Client: Which surface of the target, a bacterial DUF5329 domain-containing protein, does this nanobody cover?

The target sequence is: MAPLFRAAFLWVLLTSPFPVAARHLAPVEEIEHLLVYIEQSGCAFIRNGREHSAAEARAHIEKKYSHVRDRVETAEEWIEYAAARSSLSGRPYRVLCNSAEMSSADWLRAELEKFRSE

The starting nanobody is: QVQLQESGGGLVQPGGSLRLSCAASGRTDGPADIGWFRQAPGKGREFVASIEAIDGRKDYTDSVKGRFTISRDNAKNTMYLQMNNLKPEDTATYYCARHDYRDGLPASRRDFHWGQGTQVTVSS

The predicted pose of the binder on its target:
Amino acid sequence: MAPLFRAAFLWVLLTSPFPVAARHLAPVEEIEHLLVYIEQSGCAFIRNGREHSAAEARAHIEKKYSHVRDRVETAEEWIEYAAARSSLSGRPYRVLCNSAEMSSADWLRAELEKFRSE
Amino acid sequence: QVQLQESGGGLVQPGGSLRLSCAASGRTDGPADIGWFRQAPGKGREFVASIEAIDGRKDYTDSVKGRFTISRDNAKNTMYLQMNNLKPEDTATYYCARHDYRDGLPASRRDFHWGQGTQVTVSS
């Protein structure tokens, strides 16, 4: 009579507590990447029916962000609050690249996804 | 927190002019987008005009462009809406609105600070 070997599978519970401090470091890098992406795009930026250069768009978004920094925890929140639309009218900011026009928010979300997949 | 009070409404003939004022009191120090909305009886509240805090850029709904001018006096914490060449379709209750950037992203217009409204009636 052979004794049955019970392999005790020690289930190592991989718990990775997500430290809050790591979130702040990742959003800063992502936001900086998106600011560079805007400035180097060569695109025109449309806000409240008026066209702006890429440098003007970056400066406007940075200034808006400087007033709400302590309320923004993610790059998605940064896009939504600082780069997506006029707060009162709700008029979306637009980007025009090589005659293609789209919302600035969608354009930035696509780049954020690409940056994260690197 | 912040209180907004409109004034300057009234009855005016077509082609006439009015100047609305919105005085802000309480917490008025800080960057805020400011603007005007209007609501006609039985209709939703619609955007009229705004000033963006960051660069002073003004925006207007199409039906008032060239007739209405938004402005502000930061020393008095007051914004204005100069309404020229008024039409019967401009008849509405006019509300001032304020959104302080420190309050974060507004989820809806309910997150704005609103005045109580001032009536504008354009009629012969």

Consultant: It covers a helical face, nearby strands and the loop around the target's Leu88. Numbering is sequential along each chain. All structures and binding effects here are computed estimates, awaiting experimental confirmation.

Client: How do the binder substitutions Asp59Asn in CDR2 and Leu105Met in CDR3 affect the favourability of binding?

Consultant: It is predicted to be essentially unaffected. Asn59 trades a salt bridge with the target's Arg91 for a hydrogen bond to Asn48. Met105 still touches the target's Tyr81 but leaves Glu80. We keep the starting design.

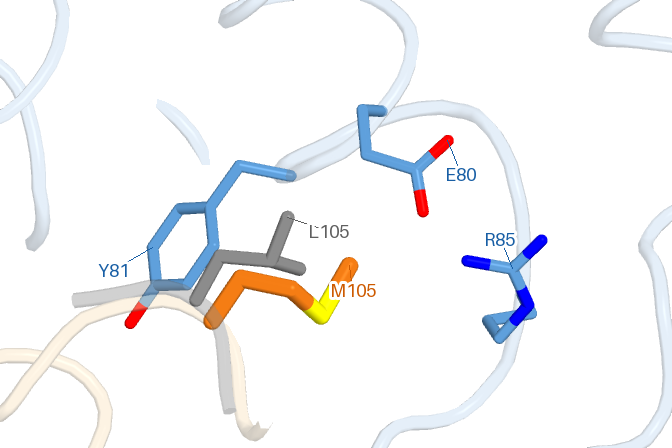
Leu105Met near the target's Glu80, Tyr81 and Arg85, with the old side chain gray, the new one orange and target residues blue. The close-ups each come from a single predicted structure, whose polar contacts are dashed; the text goes by what most predictions agree on, which may be fewer bonds.

Client: With Asp59Gln and Leu105Tyr, does the binder become less sticky?

Consultant: No, it is modelled as about equally sticky, so neither stays. Gln59 gives up the salt bridge but hydrogen-bonds to the target's Asn48, Ser86 and Ser89, while Tyr105 adds a bond to Arg85. The binder's Glu52 loses its links to Arg47 and His60, perhaps offsetting those gains.

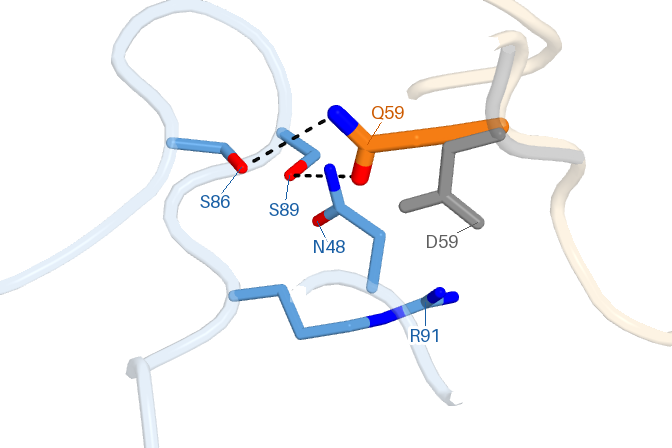
Asp59Gln with the target's Asn48, Ser86, Ser89 and Arg91.

Client: Is Arg57Gln in CDR2 with Arg102Gly in CDR3 a downgrade?

Consultant: No, a predicted upgrade, and it becomes the current lead. Arg57 sits against the target's Arg50, pairing like charges. Neutral Gln57 keeps that packing and hydrogen-bonds to Arg47 and His52. Gly102 retains a backbone bond to the target's Arg71. Relieved repulsion is a plausible cause, though neither substitution is isolated.

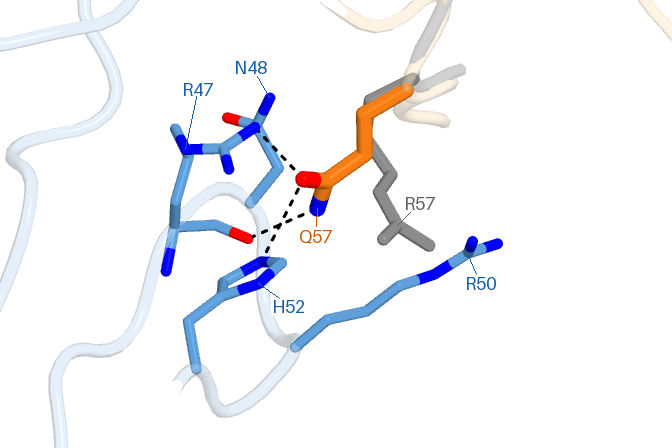
Arg57Gln among the target's Arg47, Asn48, Arg50 and His52.

Client: Does Ser50Ile in CDR2 with His99Leu in CDR3 bind less or more avidly than the current lead?

Consultant: About equally, by prediction. Ile50 extends its packing from the target's Leu88 to Ser89, and Leu99 from Ser87 to Leu88. Other contacts shift both ways, and the extra hydrophobic bulk brings no evident benefit. The lead stands.

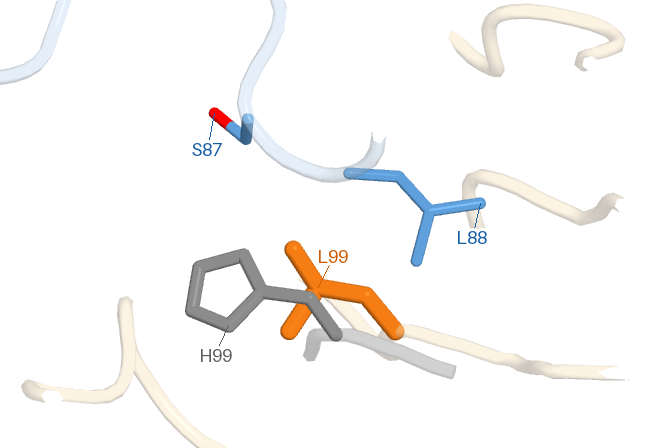
His99Leu beside the target's Ser87 and Leu88.

Client: What do Asp55Ser in CDR2 and Tyr101Lys in CDR3 do to the favourability of binding?

Consultant: Predicted favourability drops sharply, and both are discarded. Asp55 pairs with the target's Arg47, and Tyr101 lies against Lys64, His67 and Val68. The variant has no reliable placement, so its contacts are unknown. Swapping an aromatic ring for a positive charge beside Lys64 could well be costly.

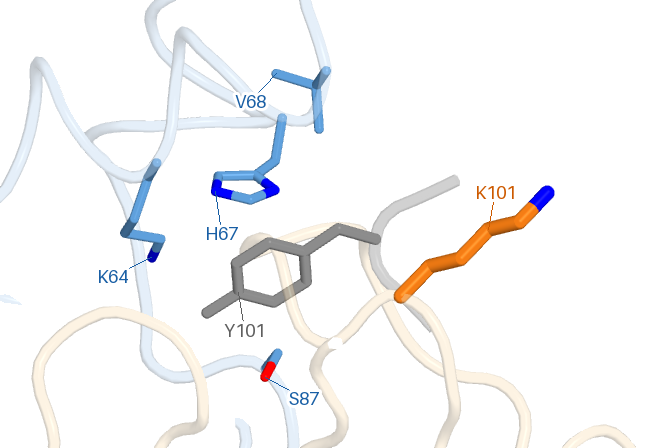
Tyr101Lys with the target's Lys64, His67, Val68 and Ser87.

Client: Is the binder less sticky with Asp55Gly and Leu105Pro?

Consultant: No, its expected stickiness is about the same, and the lead is retained. Gly55 forfeits the salt bridge to the target's Arg47, while Pro105 keeps Tyr81 but loses Glu80. That bridge looks dispensable, which points suspicion for the previous round toward Tyr101Lys.

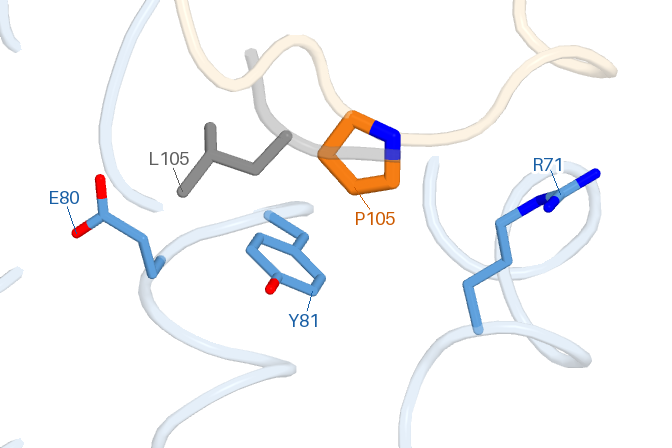
Leu105Pro near the target's Arg71, Glu80 and Tyr81.

Client: Should Asp33Ser in CDR1 with Leu105Val count as a downgrade?

Consultant: Yes, a predicted downgrade, so we drop it. Ser33 still hydrogen-bonds to the target's Ser87 but no longer packs against Leu88, and the binder's Glu52 loses several polar links. Val105 keeps only Tyr81, as the tolerated methionine and proline do, so I suspect position 33.

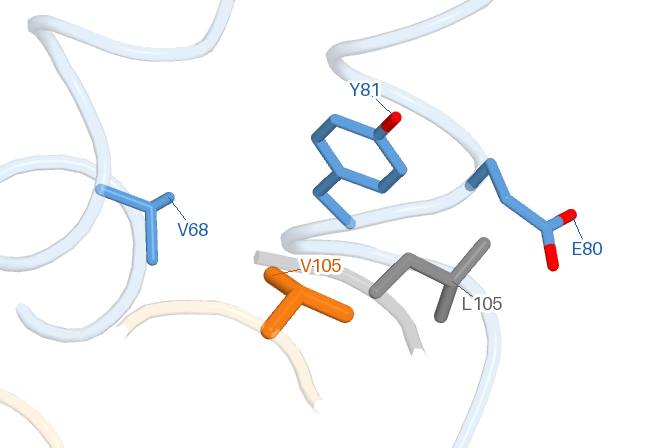
Leu105Val with the target's Val68, Glu80 and Tyr81.

Client: Would Pro31Thr in CDR1 with Leu105Gln bind less or more avidly?

Consultant: The models suggest about equally, leaving the lead in place. Thr31 rests on the target's His67 as proline does. Gln105 leaves Glu80 but still meets Tyr81, so that contact apparently accepts a polar side chain.

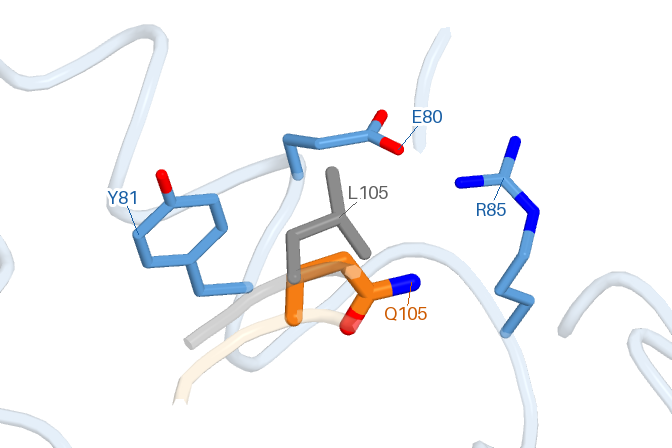
Leu105Gln near the target's Glu80, Tyr81 and Arg85.

Client: How does favourability respond to His99Asn and Leu105Lys?

Consultant: Computed favourability hardly moves, and neither is kept. Asn99 replaces packing on the target's Ser87 with a hydrogen bond. Lys105 holds no lasting contact, suggesting that leucine's hold on Glu80 and Tyr81 contributes little.

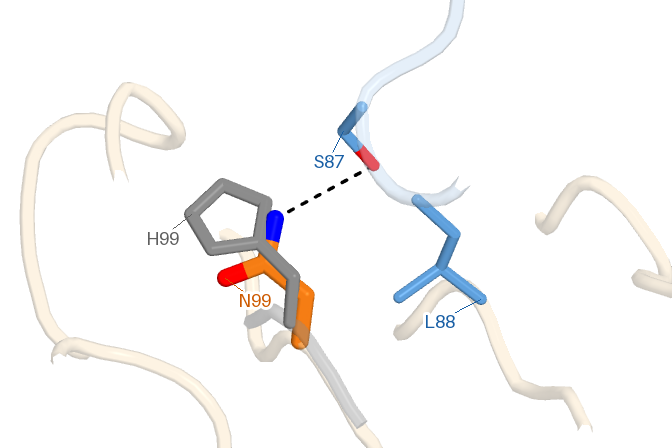
His99Asn beside the target's Ser87 and Leu88.

Client: Do Arg98Val and Gly102Glu, both in CDR3, make it less sticky?

Consultant: No, about as sticky in the prediction, so the lead holds. Neither residue at 98 steadily touches the target. Glu102 makes the same backbone bond to the target's Arg71 as glycine, and no salt bridge forms despite the opposite charges.

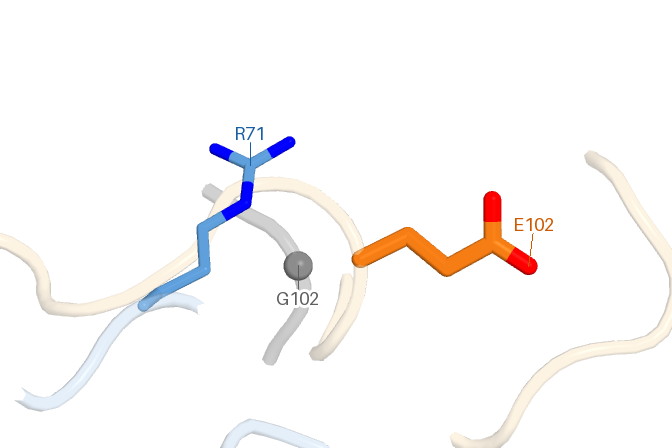
Gly102Glu beside the target's Arg71.

Client: Is Glu52Asp in CDR2 with Gly102Lys a step down?

Consultant: No, a predicted step up, and this becomes the current lead. Glu52 forms a salt bridge with the target's Arg47 and hydrogen bonds to Asn48, His60, Ser86 and Tyr93. The shorter Asp52 keeps only His60, while Lys102 preserves the backbone bond to Arg71. These contacts do not explain the gain.

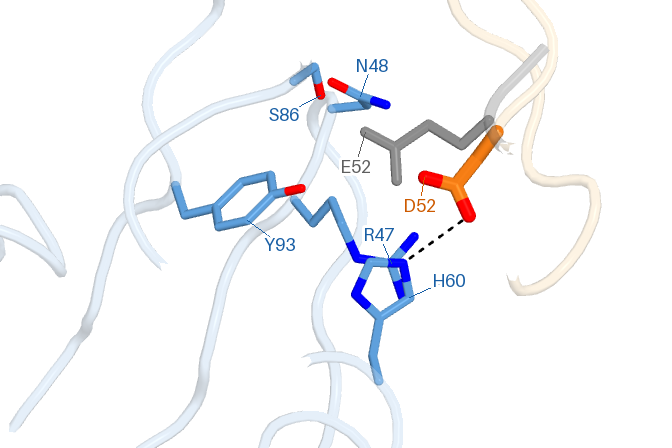
Glu52Asp with the target's Arg47, Asn48, His60, Ser86 and Tyr93.

Client: With Ala107Gly and Phe112Arg in CDR3, is binding less or more avid?

Consultant: More avid, as modelled, and both join the current lead. Ala107 has no stable contact, whereas Gly107 bonds backbone to backbone with the target's Ser87. Arg112 keeps phenylalanine's packing on Leu88 and adds a hydrogen bond to its backbone. The binder's Asp33 also shifts to bond with the backbone of both. Glycine's flexibility and arginine's hydrogen-bond donors may together suit this loop.

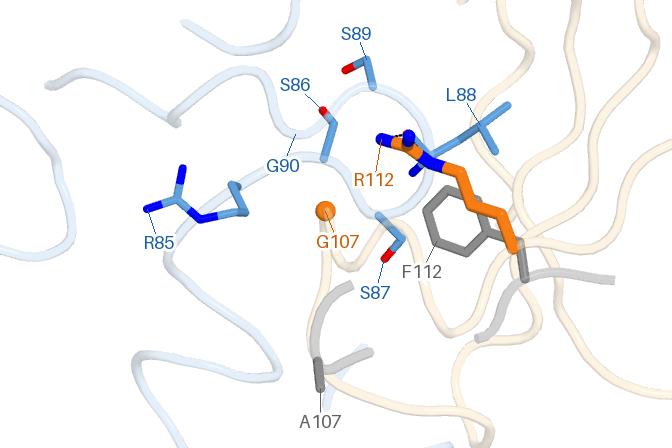
Phe112Arg and Ala107Gly along the target's loop from Arg85 to Gly90.

Client: How is favourability affected by Asp55Tyr with Pro106Tyr in CDR3?

Consultant: It falls steeply in the prediction, so both are rejected. Tyr55 exchanges the salt bridge with the target's Arg47 for packing on His60. Pro106 nestles against Tyr81, Arg85 and Ser87, whereas Tyr106 only grazes Tyr81 and Ser87. Losing proline's compact fit may matter, though bulk at 55 could also hurt.

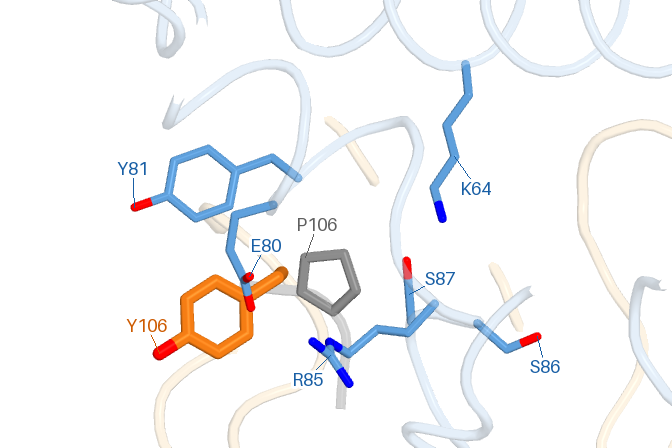
Pro106Tyr near the target's Tyr81, Arg85 and Ser87.

Client: Does stickiness decline with Ile34Val in CDR1 and Arg112Tyr?

Consultant: No, it is expected to stay about level, and the lead is unchanged. Either residue at 34 just brushes the target's Leu88. Tyr112 packs on Leu88 and bonds to the backbone there and at Ser87, although other contacts with Leu88 slip. A positive charge seems unnecessary at 112.

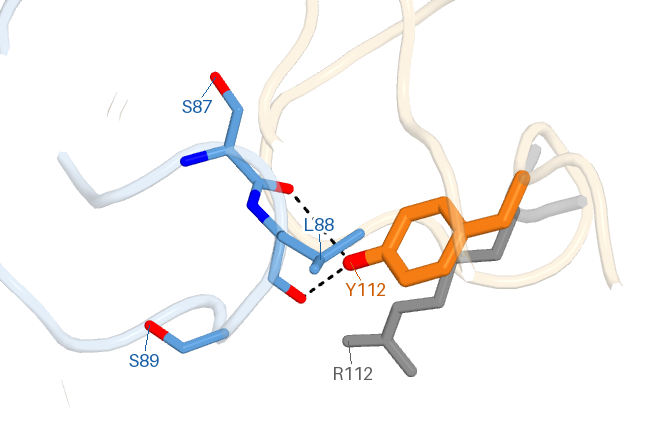
Arg112Tyr with the target's Ser87, Leu88 and Ser89.

Client: Is Pro31Ile with Pro106Ala a downgrade?

Consultant: Yes, predicted binding weakens, and neither is adopted. Ile31 maintains contact with the target's His67. Ala106 keeps Ser87 but loses Tyr81 and Arg85, and the binder's Gly107 loses its backbone bond. Proline's rigid ring may position this stretch of CDR3, although both substitutions at 106 come with another change.

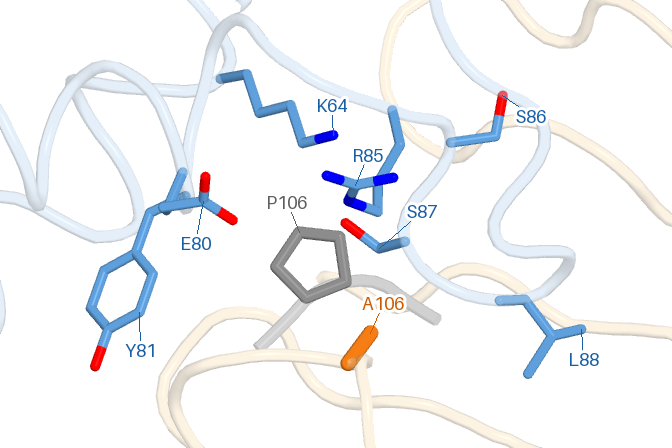
Pro106Ala near the target's Tyr81, Arg85, Ser87 and Leu88.

Client: Which design is best overall?

Consultant: The one carrying Glu52Asp, Arg57Gln, Arg102Lys, Ala107Gly and Phe112Arg. It is predicted to bind far better than the start, with a confidently modelled interface.

Its sequence is: QVQLQESGGGLVQPGGSLRLSCAASGRTDGPADIGWFRQAPGKGREFVASIDAIDGQKDYTDSVKGRFTISRDNAKNTMYLQMNNLKPEDTATYYCARHDYKDGLPGSRRDRHWGQGTQVTVSS

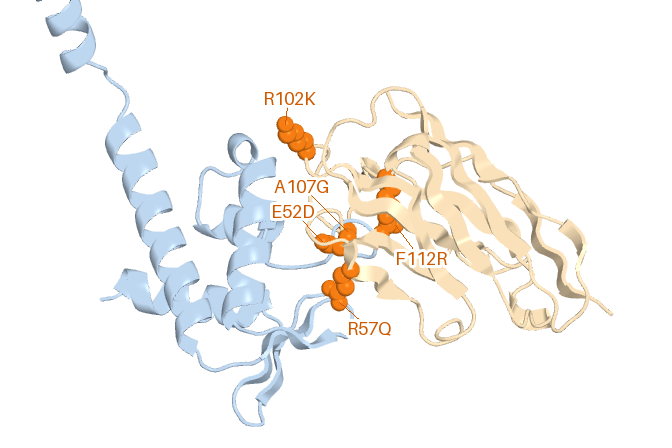
The final complex, with the target pale blue, the binder pale orange and side chains that differ from the start as orange spheres.

Client: What does this target want from a binder?

Consultant: The predictions favor gripping the target's Ser87 and Leu88 through packing and backbone hydrogen bonds. On the binder, that means Asp33, compact Pro106, flexible Gly107 and a large hydrogen-bond donor at 112, arginine or tyrosine. They also favor aromatic Tyr101 against the target's Lys64 and His67, neutral polar Gln57 by Arg47 and Arg50, and short Asp52 at His60. Binder position 102 bonds through its backbone, and 105 accepts varied side chains.

Avoid positive charge at 57 or 101, shortening Asp33, replacing Pro106 and possibly bulk at 55. Because the substitutions come in pairs, these individual preferences remain inferences.